# Editing a nanobody against a MerR family regulator

We start with a nanobody of 121 residues, modelled against a MerR family transcriptional regulator from Lactobacillales. It meets the target with all three CDR loops and with one face of its framework.

The target, possibly one domain of the full protein: MIIDIALLKKMSVSIGEAANITGVPIRKLRYWEDKHIIQSVDEGLNKTRKFDYYEIKKIILIKELLDEGYTLEKAAEKVAIRIKNLQEAFDKMEQSQKEEPSSD

The starting nanobody: QVQLVESGGGSVQAGGSLRLSCAASGVTSGIFAMGWFRQAPGKQREFVAAILWFNGRTYYADSVKGRFTITRDNAKNTMYLQMDSLKPEDTAVYYCNAVNLLGSAEEFGYWGQGTQVTVSS

Numbering runs sequentially along each chain, without an antibody scheme. The nanobody's framework residues F37, R45, F47 and W111 hold the target's N-terminal stretch, while its F32, A33, L52 and Y59 gather around target M11. The tip of CDR2 reaches target E17 and I21, and CDR3 lies against the helical surface carrying target Y53, I56, K57, I60 and F90.

All the structures and binding effects we discuss are computed predictions, and none has been measured. Each variant is built on, and compared with, the best design so far, which we call the reference.

## N55→V

We begin in CDR2 with N55→V, which is predicted to strengthen binding. The asparagine forms a hydrogen bond with target E17; valine gives that up but still rests against the same residue. The bond therefore seems dispensable, and a small nonpolar side chain may suit this spot better. This variant becomes the reference.

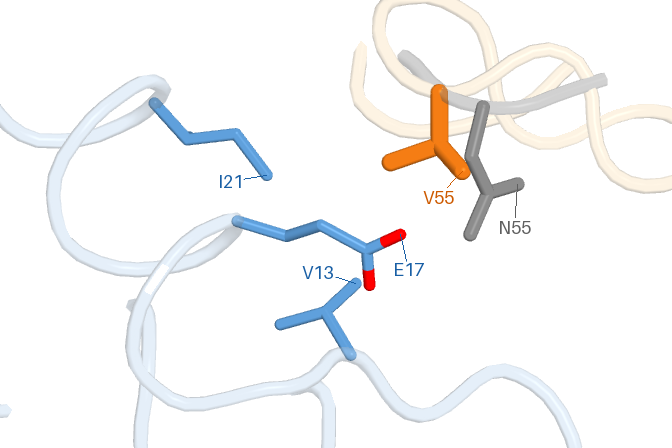
N55→V, with the old side chain in gray, the new one in orange, and target V13, E17 and I21 in blue. Only one of the repeated predictions is pictured each time, with dashes for its possible hydrogen bonds; the text counts only contacts that most of the models share.

## N100→S

In CDR3, N100→S is predicted to be neutral. This position bonds to target Y53 through its backbone, which serine can do just as asparagine does, and that may be why little changes. The reference keeps N100.

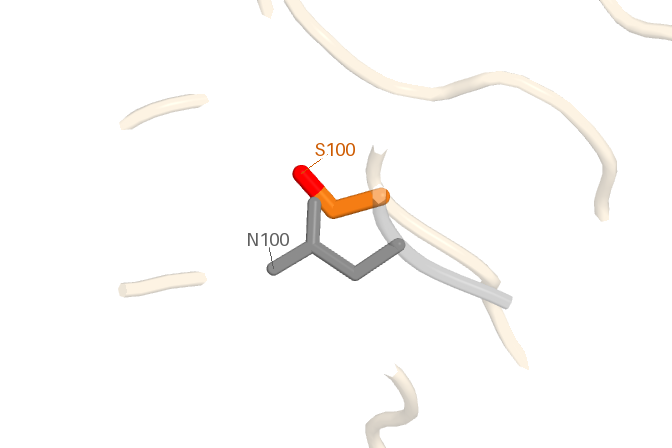
N100→S, with no target residue near enough to be drawn.

## F32→I + N97→I + L101→F

The calculation strongly disfavors F32→I + N97→I + L101→F. In the reference, F32 touches target M11 and Y53, N97 only grazes target I3, and L101 lies against target Y53, I56 and I60. The variant cannot be placed reliably on the target, so we have no new contacts to interpret and cannot blame any one edit. We keep none of them.

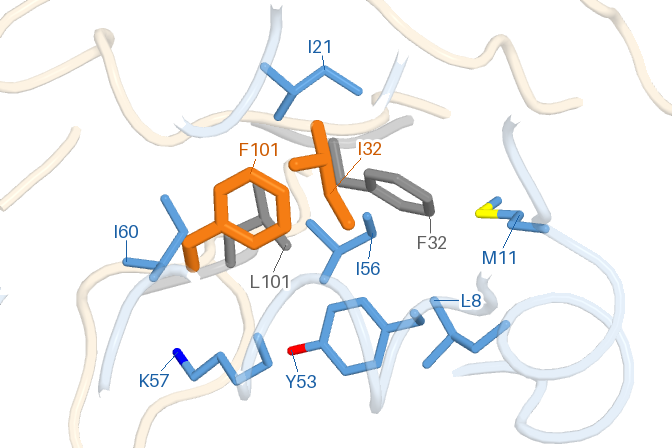
L101→F and F32→I, with target L8, M11, I21, Y53, I56, K57 and I60.

## F108→Y

F108→Y, in CDR3, is expected neither to help nor to hurt. Phenylalanine contacts target M1, I3, L8, Y53 and F90. Tyrosine keeps target F90 but otherwise meets target K57 and L86, apparently an even trade. The reference is unchanged.

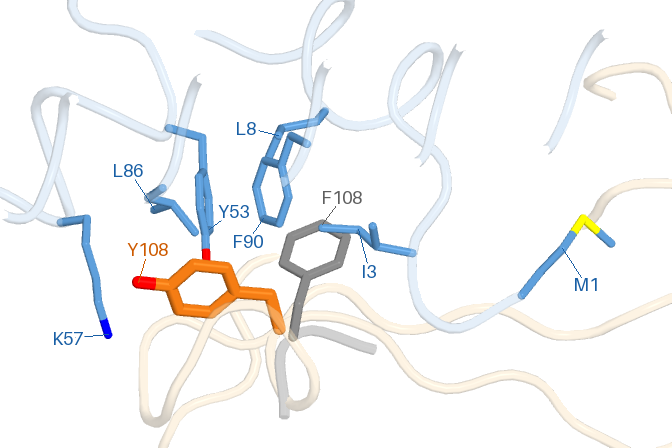
F108→Y among target M1, I3, L8, Y53, K57, L86 and F90.

## L52→F

With L52→F in CDR2, the nanobody is predicted to bind much more weakly. Leucine sits against target M11, and phenylalanine extends to target S12 and V13 as well. Touching more is no guarantee of fitting better, and the rigid ring may crowd this target loop. We keep leucine.

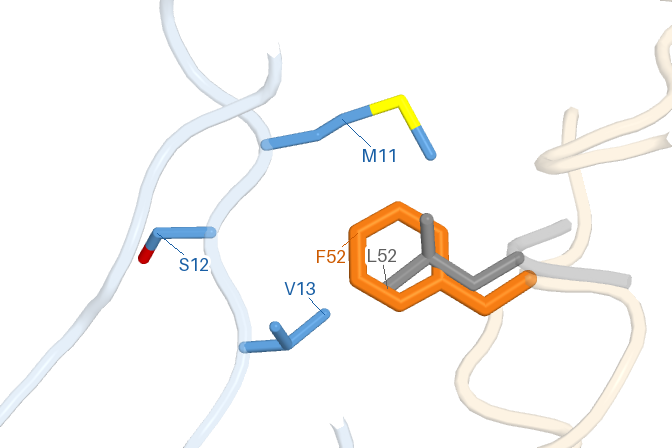
L52→F beside target M11, S12 and V13.

## L101→N + F108→L + G109→M

The CDR3 combination L101→N + F108→L + G109→M is predicted to be deleterious. N101 loses contact with target I56 and puts a polar amide on a largely nonpolar patch. L108 retains only target Y53 and F90, although M109 takes over target I3 and L8. Poorer hydrophobic packing is a plausible cause, but we cannot separate the edits, and all are dropped.

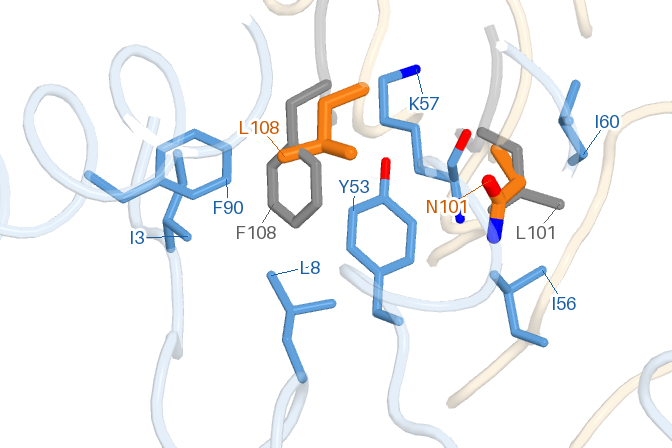
L101→N and F108→L, with target I3, L8, Y53, I56, K57, I60 and F90.

## A33→S + V99→I

A33→S + V99→I, in CDR1 and CDR3, is favored by the calculation. The partners stay the same: target M11 for position 33, and target L8 and Y53 for position 99. The larger isoleucine might fill its space more snugly, but the contacts do not say which edit matters. Both enter the reference.

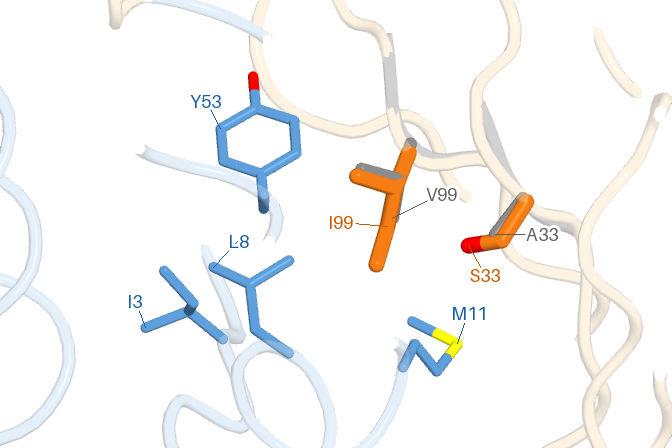
V99→I and A33→S near target I3, L8, M11 and Y53.

## L52→F + L102→G + G103→A

L52→F + L102→G + G103→A is expected to hurt considerably. F52 still meets target M11, position 102 remains peripheral, and A103 preserves the backbone hydrogen bond to target K57. Nearby, however, the nanobody's L101 loses target Y53 and I56. Either that loss or the ring at 52, already disfavored alone, could account for the result. The reference stands.

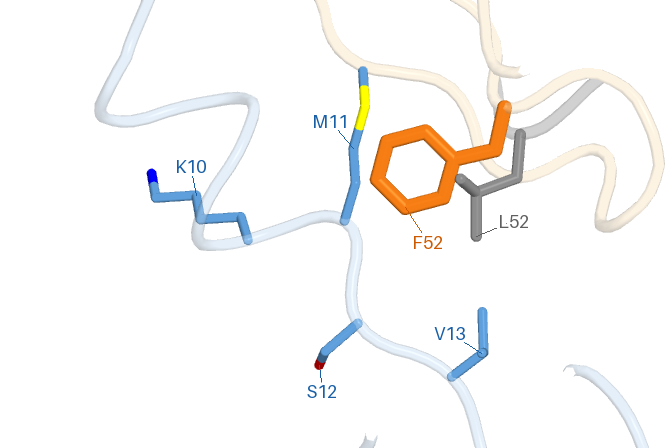
L52→F with target K10, M11, S12 and V13.

## F54→I + F108→I + G109→S

The variant F54→I + F108→I + G109→S is predicted to bind more tightly. I54 settles against target I21, where the reference's F54 has no consistent partner. I108 keeps target Y53 and F90 but releases target M1, I3 and L8. Meanwhile S109 rests on target M1, which glycine only brushes, and hydrogen-bonds to the backbone of target I2. The gain may come from either loop, and all three edits go forward.

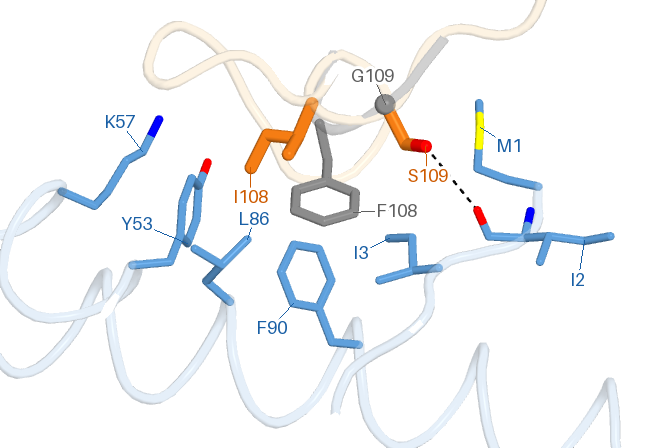
F108→I and G109→S, with target M1, I2, I3, Y53, K57, L86 and F90.

## I108→F

The reversal I108→F leaves predicted binding about where it is. The ring regains target M1, I3 and L8, but the nanobody's S109 loses its hold on target M1 and I2. These look like alternative ways of engaging the target's N-terminus. Isoleucine stays.

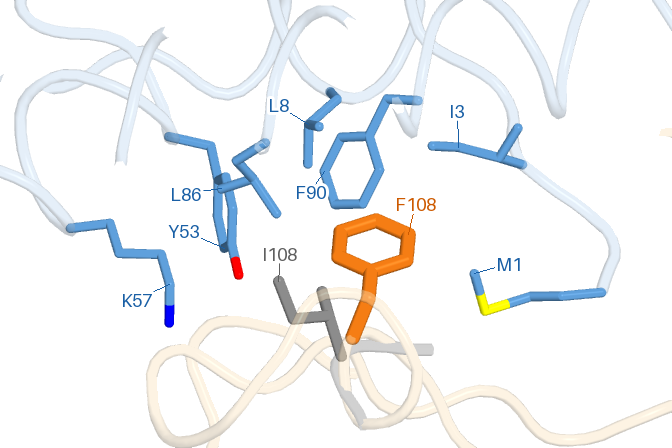
I108→F among target M1, I3, L8, Y53, K57, L86 and F90.

## Y59→A

Y59→A, in CDR2, is predicted to weaken binding sharply. Tyrosine covers target K10 and M11, whereas alanine scarcely reaches the methionine. The nanobody's A50 picks up contact with target M11, but seemingly cannot replace a broad aromatic face. We keep tyrosine.

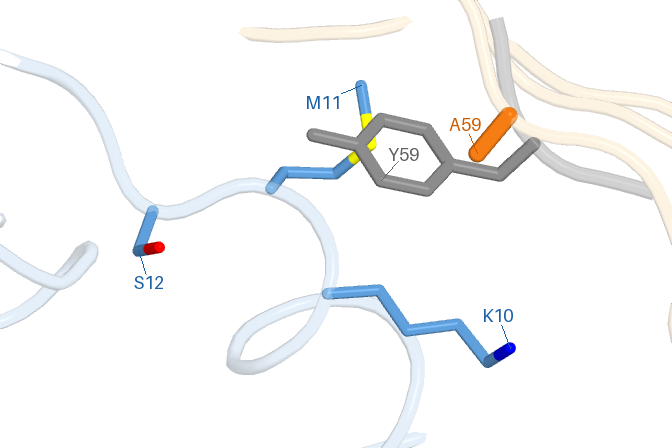
Y59→A beside target K10, M11 and S12.

## V55→E + L101→Y

V55→E + L101→Y is strongly disfavored by the calculation. E55 loses target I21 and brings a negative charge up to target E17, whose salt bridge with the nanobody's R57 disappears. Y101 exchanges target I56 for I21. Charge repulsion and a poorly fitting ring are both plausible causes, and neither edit is retained.

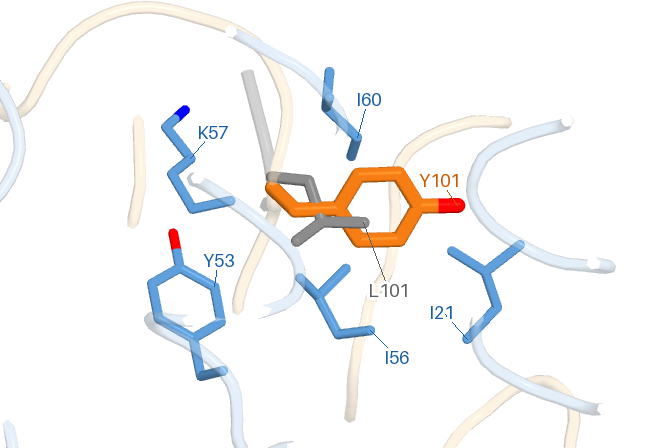
L101→Y with target I21, Y53, I56, K57 and I60.

## N100→S

On the present reference, N100→S is predicted to be beneficial. The backbone bond to target Y53 persists, the neighboring L101 gains packing against target K57, and framework R45 loses target I2. These shifts do not clearly explain the gain. Since the same edit is neutral in the earlier design, its effect appears to depend on its surroundings. S100 joins the reference.

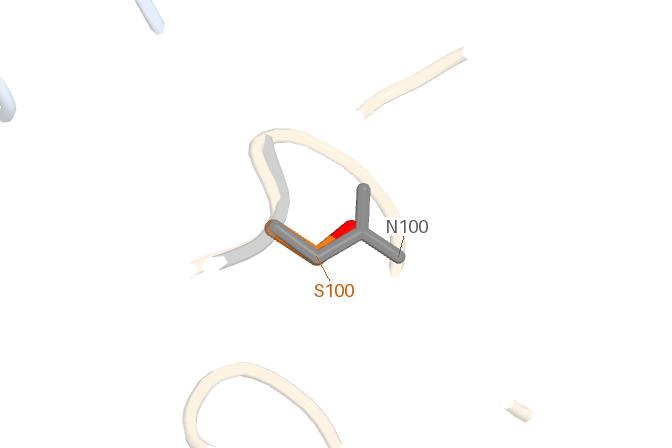
N100→S, with no target residue within drawing range.

## Y59→L + S100→N + L101→F

Together, Y59→L + S100→N + L101→F are predicted to be highly deleterious. L59 keeps target M11 but loses K10, and N100 undoes the edit we just accepted while retaining its backbone bond. F101 stops packing against target I56 and K57 and touches I21 instead. Each edit could contribute, and we set the variant aside.

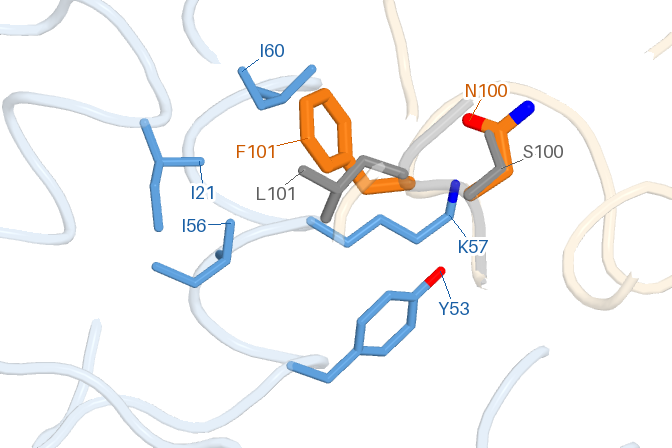
L101→F and S100→N, with target I21, Y53, I56, K57 and I60.

## Y59→T

With Y59→T, the nanobody is predicted to bind far more weakly. Like alanine, threonine loses target K10 and makes only glancing contact with target M11. The two single edits suggest that this position needs the reach and flat surface of a ring. Y59 remains.

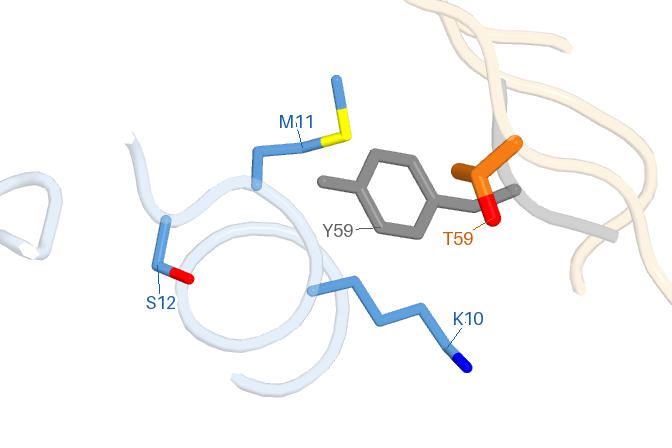
Y59→T beside target K10, M11 and S12.

## L52→N + V55→L

The CDR2 pair L52→N + V55→L is expected to hurt badly. The polar N52 all but loses target M11, while L55 keeps target E17 and swaps I21 for V13. The nanobody's R57 also loses its hydrogen bond to the backbone of target S12. Uncovering the methionine may be costly, though this variant does not isolate that effect. Neither edit is kept.

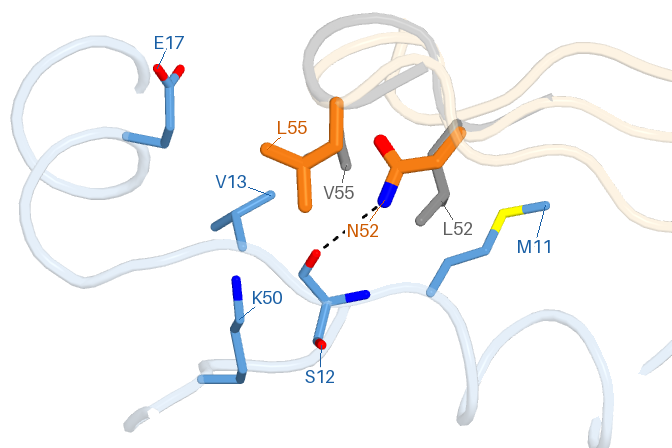
V55→L and L52→N, with the old binder laid onto the new pose, near target M11, S12, V13, E17 and K50.

## F32→L + R57→K

F32→L + R57→K is predicted to weaken binding greatly. Lysine reproduces arginine's contacts, bonding to the backbone of target S12 and pairing with target E17, still close to the like charge of target K50. L32 keeps target Y53 but leaves L8 and M11 for I21. That points toward position 32 without clearing the lysine. The reference holds.

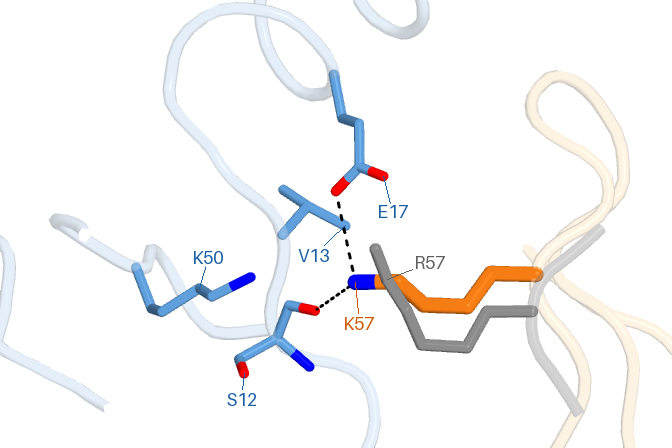
R57→K with target S12, V13, E17 and K50.

## L52→F

Applied to the current reference, L52→F is again strongly disfavored by the calculation. As before, the ring adds target S12 and V13 to leucine's contact with M11. The same outcome in two backgrounds supports the inference that this site has limited room. Leucine stays.

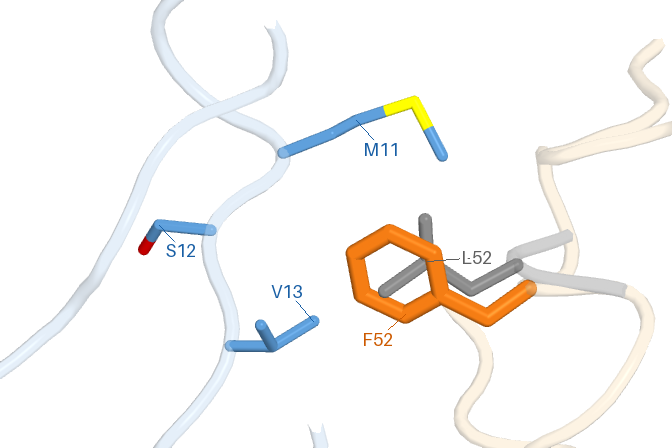
L52→F next to target M11, S12 and V13.

## F32→L + S100→G

The variant F32→L + S100→G is predicted to bind much more weakly. L32 once more trades target L8 and M11 for I21. G100 keeps the backbone bond to target Y53, although glycine may loosen the loop. The repeated loss of packing makes position 32 the likelier cause, but F32→L is never tested alone. We retain the reference.

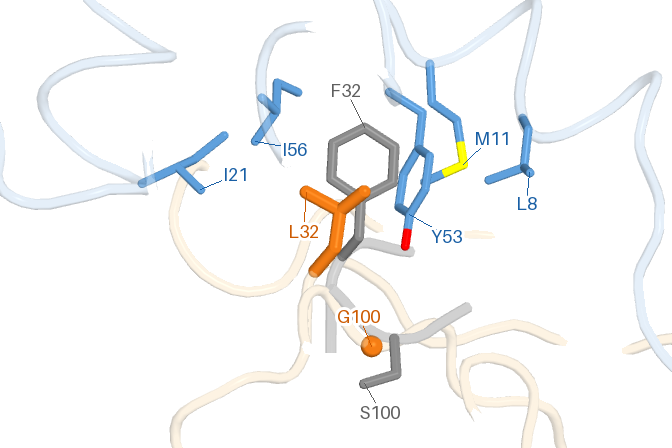
F32→L and S100→G, with target L8, M11, I21, Y53 and I56.

## A33→S + F54→I + N55→V + V99→I + N100→S + F108→I + G109→S

These edits make up the best design overall. It is predicted to bind much more tightly than the starting nanobody, and its interface is modelled with confidence.

The final sequence: QVQLVESGGGSVQAGGSLRLSCAASGVTSGIFSMGWFRQAPGKQREFVAAILWIVGRTYYADSVKGRFTITRDNAKNTMYLQMDSLKPEDTAVYYCNAISLLGSAEEISYWGQGTQVTVSS

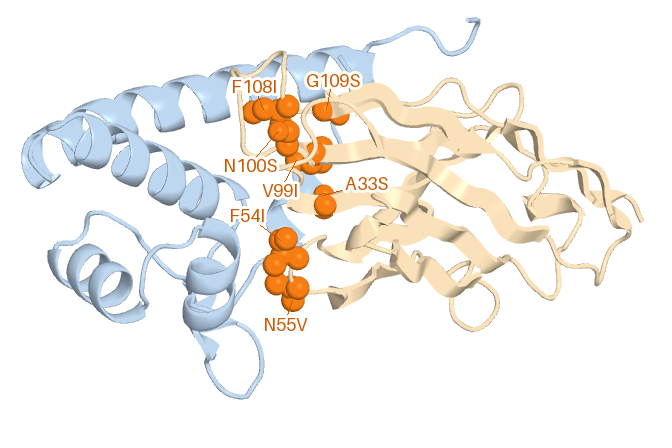
The whole final complex, with the target in pale blue, the nanobody in pale orange, and side chains that differ from the start as orange spheres.

So what does this target want from a binder? Around target M11, the predictions favor a closely fitted hydrophobic cluster of the nanobody's F32, L52 and Y59. Single edits argue against a ring at 52 and against small side chains at 59. The case for an aromatic residue at 32 rests on combined edits.

Beside target E17 and I21, they favor compact nonpolar side chains, the nanobody's V55 and, less certainly, I54, with its R57 supplying a positive partner for the glutamate. Along target Y53, I56, K57 and I60, they favor the nanobody's aliphatic I99 and L101, supported by backbone hydrogen bonds from S100, L101 and G103. An acid at 55 and aromatic or polar replacements at 101 appear only in disfavored combinations, so they are worth avoiding, though their separate effects are unknown.

Nanobody position 108 is more forgiving: phenylalanine, tyrosine and isoleucine all keep target F90 covered, with little predicted difference where they are compared. Next to it, the favored design holds the target's N-terminus through S109 and W111, while framework F37 and F47 cover target L7.